Scientist: The target is YabA, the replication initiation control protein from Bacillales, perhaps only one domain of it.
Target sequence: MDKLELFKQFEQLEERLGIAFEHLGALKTELVRLLEENHQLTDENRQLREMLKQQASPETEHQEKKATPAIGEGHDNLARLYNEGFHICNIYYGHLRNEGDCLFCLSFLNK
Starting minibinder, the first incumbent: SPNGPESGMERLLRAIQSMEDKIKTSLPLIKTAKTILLEADDDDDEAIIRAAKILKTIIIILLSSN

This is the structural model for those sequences.
């Protein structure tokens, strides 16, 4: 293989790696989007379950408690769940963590 | 810092990011090898040897587990 042919082989390698890089980026973008959608749906499901649980609570004095839709308050609740040993990431939301910290959970909590 | 085992999805995201980084590191090396070969005389065996060493480095980067 002469010098020119070796140069052309490096050109082909560069092109193939560029294509692979584009595909990896697209895959990463789709994966992150799916994780975010799962998290959103899980949060909505949890909120609906909490509302049904309060409707099913007989003789509670909390019918008139004010809903405080503060983003910080919702974040604090998720931090409590994590500290109690549960996943809060979209991947395993609500499941008990078996083996320590989870990077997705911690990234969501910004830690 | 997170010290627990990773979930399967976390491993996939990290593997994708790692491969993206490896490709980004490899592309300048490819450009360097192309330049060496383009500027060398036809009888310059040292240029071919240098390009081969760069290729070996690229292979190590792309296949490494870090």
């Amino acid at each position: 293989m002469d010098k020119l042919e070796l140069f052309k082989q490096f050109e082909q390698l560069e092109e193939r790696l560029g294509i692979a890089f584009e595909h990896l980026g697209a895959l990463k973008t789709e994966l992150v989007r799916l994780l975010e959608e799962n998290h959103q749906l899980t949060d909505e499901n949890r909120q609906l379950r909490e509302m049904l649980k309060q409707q099913a609570s007989p003789e509670t004095e909390h019918q008139e408690k004010k809903a405080t839709p503060a983003i910080g308050e919702g974040h604090d609740n998720l931090a409590r769940l994590y500290n109690e040993g549960f996943h809060i990431c979209n991947i395993y939301y609500g499941h008990l963590r078996n083996e320590g910290d989870c990077l997705f959970c911690l990234s969501f909590l910004n830690k | 810092s997170p010290n627990g085992p990773e979930s399967g999805m976390e491993r996939l995201l990290r593997a994708i990011q790692s491969m993206e980084d490896k490709i980004k590191t490899s592309l300048p090396l490819i450009k360097t090898a192309k330049t060496i070969l383009l500027e060398a005389d036809d009888d310059d065996d040292e240029a071919i040897i240098r390009a081969a060493k760069i290729l070996k480095t690229i292979i190590i980067i792309l296949l490494s587990s870090n």
Structures and outcomes alike are computed, not measured: they come from a structural model, and although they are likely, nobody has verified them.

Scientist: The first round makes a single edit, M9Y, near the start of the binder's helix 1. How does it fare?

Colleague: It comes out level: the variant is expected to bind about as well as the incumbent, which stays. M9 lies against the target's L31 and L35, and Y9 rests on the same two leucines. Tyrosine's ring is largely nonpolar, which probably lets it stand in for methionine here.

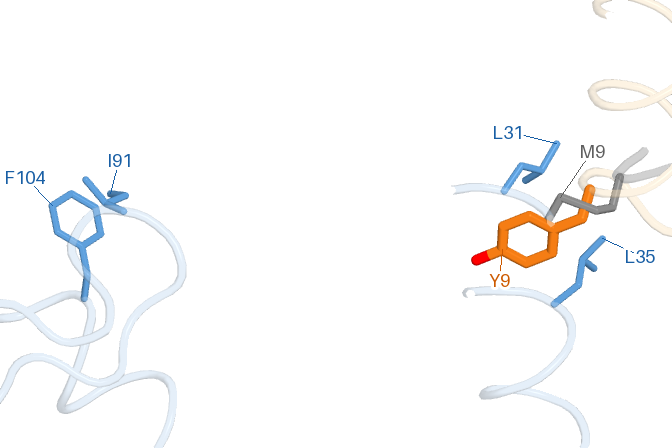
Close-up of M9Y, with the old side chain in gray, the new one in orange and the target's residues, including L31 and L35, in blue. These views use one predicted model apiece and draw its polar contacts as dashes; the text follows the consensus of the predictions, so the two can differ.

Scientist: Next come three edits together, all in helix 1: P5Y, I16Y and S26M. What happens?

Colleague: The variant is expected to be a much weaker binder, so the incumbent stays. Before the edits, I16 nestles against the target's L24, L27 and K28, P5 has no steady contact, and S26 only grazes L17. Afterwards the model finds no placement it trusts, so there are no new contacts to compare. Putting a bulkier, partly polar tyrosine among those leucines may hurt, but three edits arrived at once and the blame can't be assigned.

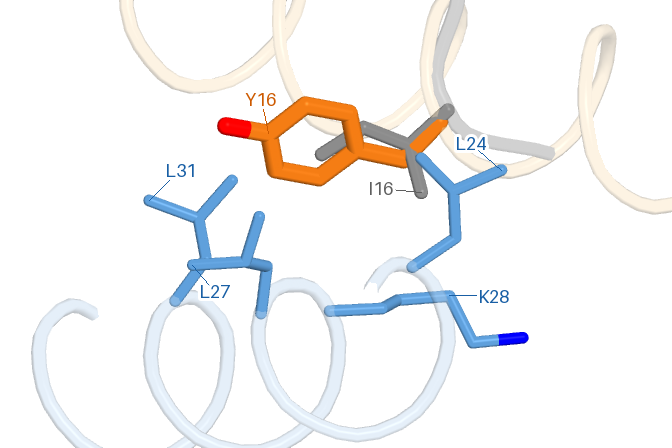
Close-up of I16Y, with the target's L24, L27, K28 and L31.

Scientist: Then I30F in helix 1 is paired with D42Y in the loop after it. Better or worse?

Colleague: Worse: this pair is expected to be a weaker binder than the incumbent. F30 keeps I30's contacts with the target's F10, L13 and E14 and even reaches L17. D42, though, forms a salt bridge with the target's K3, and Y42 merely brushes that lysine. The binder also shifts, costing I23 its contact with A20 and K34 its contact with F10. Tyrosine has no negative charge to offer K3, a plausible part of the loss, though the phenylalanine may share in it.

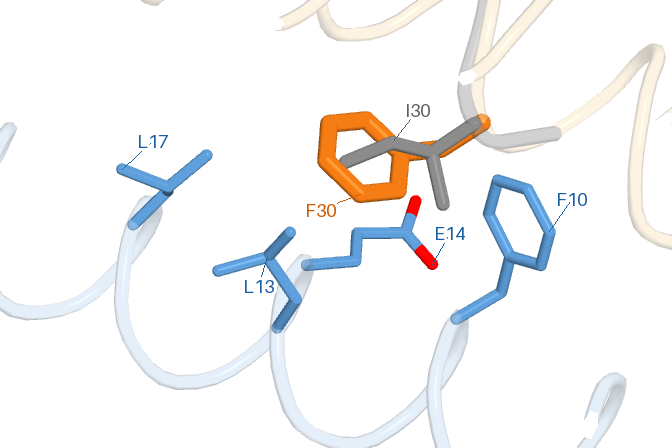
Close-up of I30F, the old binder laid onto the new pose, with the target's F10, L13, E14 and L17.

Scientist: The following round reverses a charge with E20K in helix 1 and trims a side chain with I58A in helix 2. What is the result?

Colleague: A large drop. The variant is expected to be a far weaker binder, and the incumbent holds. E20 does several jobs there: it touches the target's F21, L24 and K28, forms a salt bridge with K28, and its side chain hydrogen-bonds to the backbone of G25. I58 makes only slight contact with F10. With no trustworthy pose for the variant, the new contacts are unknown. A lysine facing K28 would set two positive charges against each other, which probably hurts, but I58A isn't ruled out.

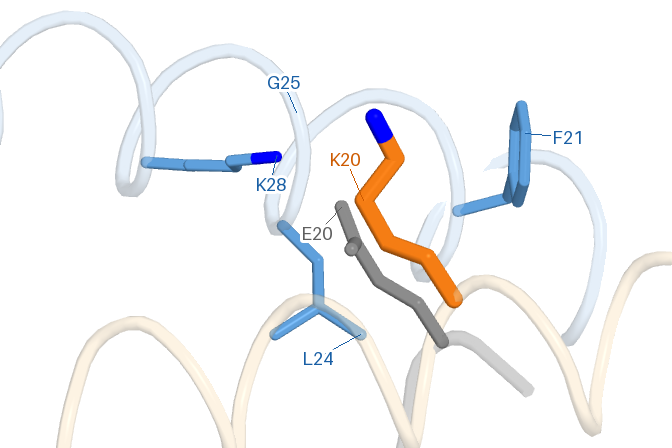
Close-up of E20K, with the target's F21, L24, G25 and K28.

Scientist: Now L13F and L37E, both in helix 1, go in with A40R in the loop. Does that help?

Colleague: No, it is expected to be a weaker binder, and the incumbent is unchanged. F13 keeps all of L13's partners: the target's K28, L31 and V32. R40 keeps the backbone hydrogen bond to K3 that A40 makes, and its side chain now lies along that lysine. L37 is where most is lost. It sits among K3, L6, F7 and F10 with its own backbone hydrogen bond to K3, while E37 retains only L6 and F7. D42's salt bridge with K3 goes too. A charged glutamate is a poor match for such greasy neighbors, a likely cause that this mixed round can't prove.

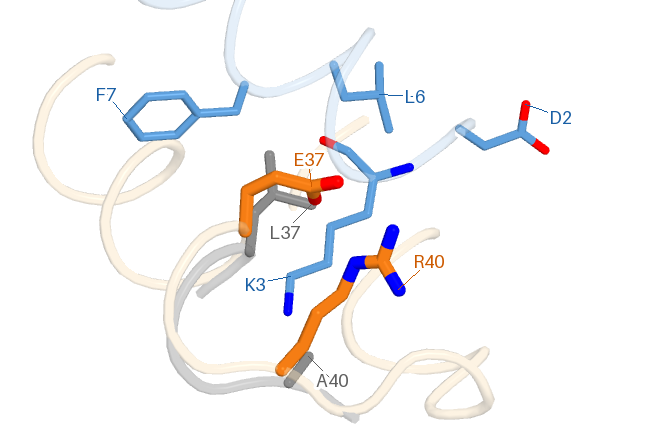
Close-up of L37E and A40R, the old binder laid onto the new pose, with the target's D2, K3, L6 and F7.

Scientist: Another trio follows: I30Y and K34W in helix 1, with D41E in the loop. How does it do?

Colleague: Badly: the variant is expected to be a much weaker binder. In the incumbent, which stays, I30 contacts the target's F10, L13 and E14. K34 lies along F7, F10 and E11 while forming a salt bridge with E14, and D41 has only a light touch on K3. The model can't place the variant with confidence. Tryptophan carries no charge to pair with E14, which may matter, but the three edits can't be separated.

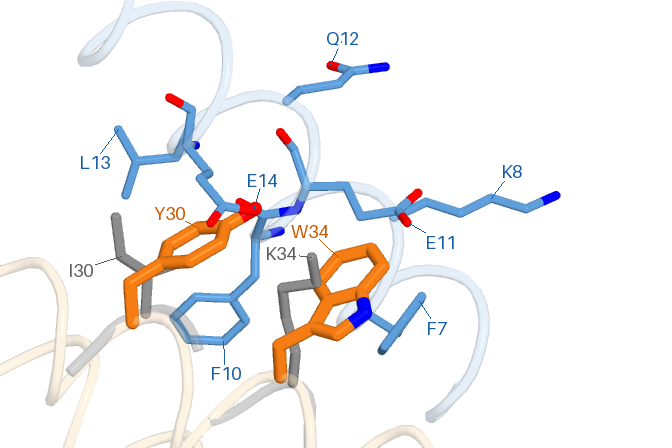
Close-up of K34W and I30Y, the variant laid onto the earlier design's pose, with target residues including F7, F10, E11, L13 and E14.

Scientist: A lone edit next, I23L, in the middle of helix 1. What does it do?

Colleague: It costs something: L23 is expected to make a weaker binder than I23, so the isoleucine stays. Both side chains touch the target's L17, A20 and F21. Elsewhere the binder's L27 gains L17 and G18, while L62 in helix 2 loses L17. That tally doesn't explain the drop. The two residues are equally greasy and differ only in shape, so fit may be the issue.

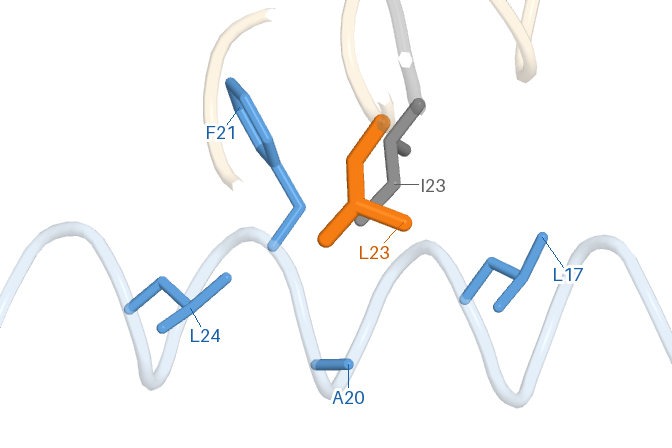
Close-up of I23L, with the target's L17, A20, F21 and L24.

Scientist: Two helix 1 edits come next, M19E and L27M. Where do they land?

Colleague: Ahead. The pair is expected to be a stronger binder, and both edits carry forward in a new incumbent. M19 leans on the target's L24, and E19 hardly reaches it. L27 contacts E14, and M27 keeps that while adding L17. Methionine's long, nonpolar side chain suits a leucine neighbor, which may be where the gain lies, but the round doesn't separate the two edits.

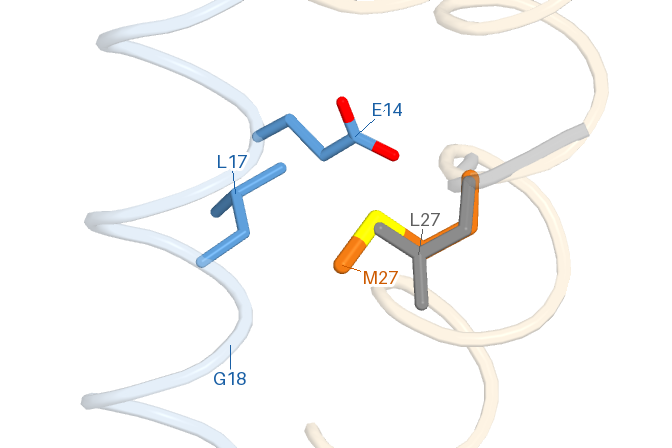
Close-up of L27M, the old binder laid onto the new pose, with the target's E14, L17 and G18.

Scientist: On that new incumbent, position 30 is tried again, alone this time: I30L. Any change?

Colleague: Yes, for the worse: it is expected to be a weaker binder, and I30 remains. L30 meets the same target residues, F10, L13 and E14. Around it, K34 loses its contact with F10 while E19 picks up L24. As at position 23, leucine and isoleucine differ in shape rather than greasiness, so a poorer fit is a reasonable guess, and the contacts say little more.

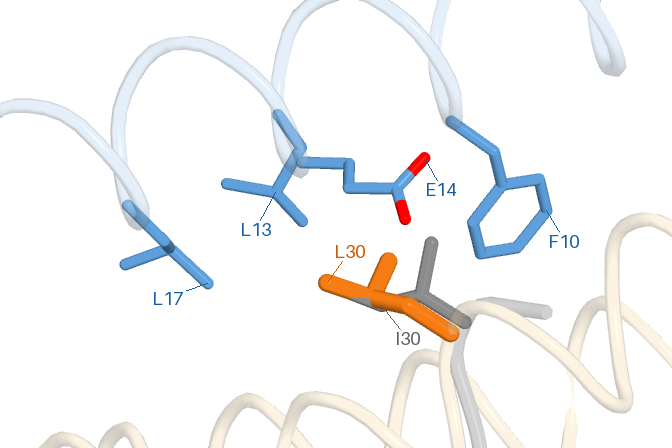
Close-up of I30L, with the target's F10, L13, E14 and L17.

Scientist: Position 20 comes back too, with the single edit E20M. What becomes of the salt bridge?

Colleague: It goes, yet the variant is expected to be a stronger binder and becomes the incumbent. E20 was touching the target's F21 and L24, pairing with K28 and hydrogen-bonding to G25's backbone. M20 gives up both polar links, keeps F21 and L24, and adds contact with G25. Nearby, the binder's Q17 gains a hydrogen bond to K28. The likely reason is that a nonpolar side chain suits F21 and L24 better than a charged one.

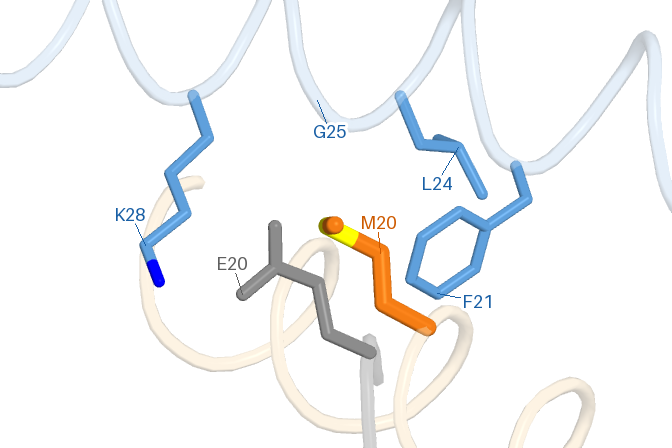
Close-up of E20M, with the target's F21, L24, G25 and K28.

Scientist: Then three small residues are swapped: S7G and A33G in helix 1, and A40S in the loop. What is the outcome?

Colleague: A steep fall: this is expected to be a much weaker binder, and the incumbent stays. S7 has no steady target contact, A33 rests on the target's F10, and A40's backbone hydrogen-bonds to K3. No reliable pose emerges for the variant. Glycine makes helices more flexible, and two were added, so a loosened helix 1 is a fair suspicion, though A40S came with them.

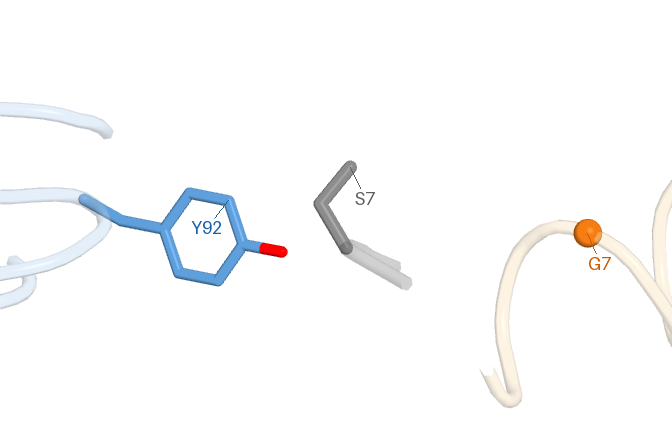
Close-up of S7G, the variant laid onto the earlier design's pose, with the target's Y92.

Scientist: Next, E19N and L37Y in helix 1 join I48V in helix 2. How do they compare with the incumbent?

Colleague: They fall short, and the variant is expected to be a weaker binder. N19 grazes the target's L24 just as E19 does. Y37 still touches K3, L6, F7 and F10, but the backbone hydrogen bond to K3 is gone. V48 loses the light contacts I48 had with M1, K3 and L6, perhaps because valine is smaller. The pose also moves, and K31 loses its salt bridge with E14. Which edit matters most is unclear.

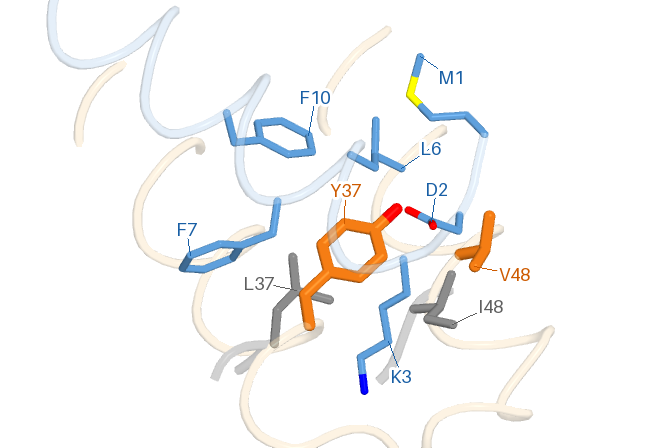
Close-up of L37Y and I48V, with target residues including M1, K3, L6, F7 and F10.

Scientist: A15I, another single edit in helix 1, follows. Does the added bulk matter?

Colleague: Hardly. It is expected to bind about as well as the incumbent, which is kept. Neither A15 nor I15 has a steady contact with the target, and although the binder's pose shifts, no contact change accounts for anything. Extra greasy bulk that doesn't reach the target has little obvious to offer.

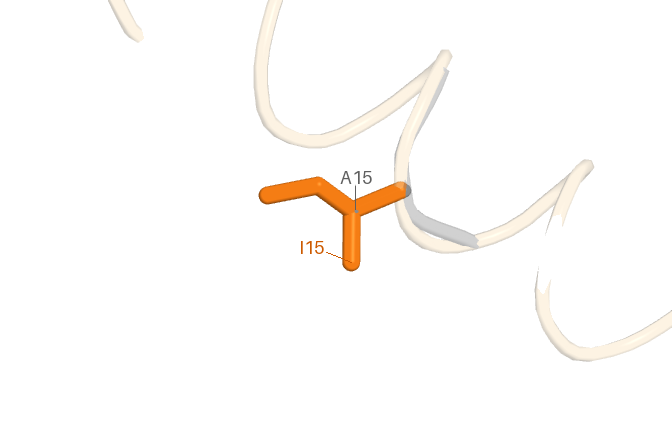
Close-up of A15I, the old binder laid onto the new pose, with no target residue close enough to be drawn.

Scientist: Three more helix 1 edits arrive together: M27H, L37I and L38I. What do they give?

Colleague: No real difference in expected binding, so the incumbent stays. H27 swaps M27's contact with the target's E14 for a hydrogen bond to it. I37 keeps everything L37 had, including the backbone hydrogen bond to K3, and I38 settles on F7, which L38 only skims. As the pose shifts, A52, K56 and L63 gain contacts with L6, F10 and L17, while K31 loses its salt bridge with E14, L55 loses F10 and L62 loses L17. Gains and losses may simply cancel.

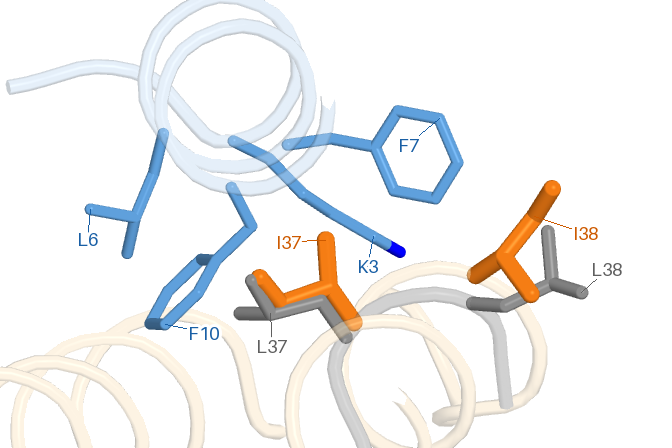
Close-up of L37I and L38I, with the target's K3, L6, F7 and F10.

Scientist: Now E6A and E10R, near the start of helix 1, are combined with I49A in helix 2. Which way does it go?

Colleague: Up: the trio is expected to be a stronger binder, and all three edits enter the new incumbent. E6 had no steady contact, and A6 now lightly meets the target's L35 and N38. E10 only skimmed L35, whereas R10 lies firmly against it. Position 49 touches nothing on the target before or after. M27 also gains L17. Arginine's longer side chain may help cover L35, but the credit can't be divided.

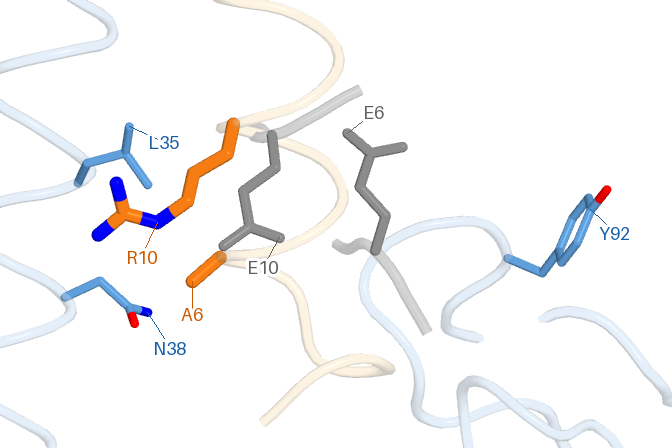
Close-up of E10R and E6A, with the target's L35, N38 and Y92.

Scientist: And I48L, alone, in helix 2?

Colleague: That one is a tie, expected to bind about as well as the incumbent, so I48 stays. Either side chain rests on the target's K3, and with size and greasiness so alike, little change is unsurprising.

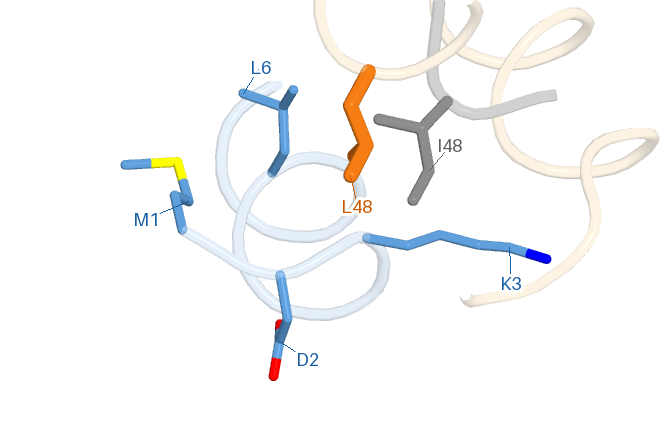
Close-up of I48L, with the target's M1, D2, K3 and L6.

Scientist: So which design finishes as the overall best?

Colleague: The incumbent from the E6A, E10R and I49A round, which also carries M19E, L27M and E20M. It is expected to be a far stronger binder than the starting design.
Final sequence: SPNGPASGMRRLLRAIQSEMDKIKTSMPLIKTAKTILLEADDDDDEAIARAAKILKTIIIILLSSN

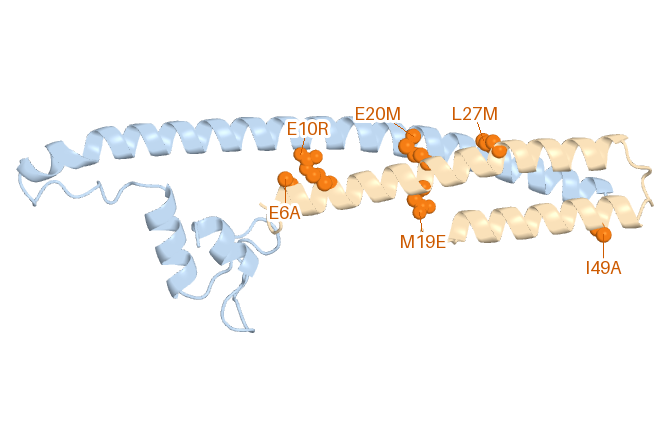
The whole final complex, with the target in pale blue, the binder in pale orange, and the side chains that differ from the start as orange spheres.

Scientist: What, then, does this target want from a binder?

Colleague: The predictions favor a long, mostly greasy helix 1 laid along the target's own helical stripe of L6, F7, F10, L13, L17, F21, L24, L31 and L35. Isoleucine is preferred at 23 and 30, where leucine alone weakens the prediction. Position 20 wants nonpolar methionine over glutamate, and lysine there fell in a losing pair. Position 37 accepts leucine or isoleucine, while glutamate and tyrosine appeared only in losing combinations. Methionine at 27 and arginine at 10 came with gains, but never alone. Positions 9 and 48 are forgiving: tyrosine matches methionine at the first, leucine matches isoleucine at the second.

Charge belongs at the edges. D42 faces K3, and both rounds that lost that salt bridge were weaker, though other edits were present. K34 and K31 face E14, but K31's link also vanished in a round that broke even, so it may be dispensable. What the predictions advise against is a positive charge near K28, a charged side chain among the leucines and phenylalanines, and, more tentatively, glycine within helix 1.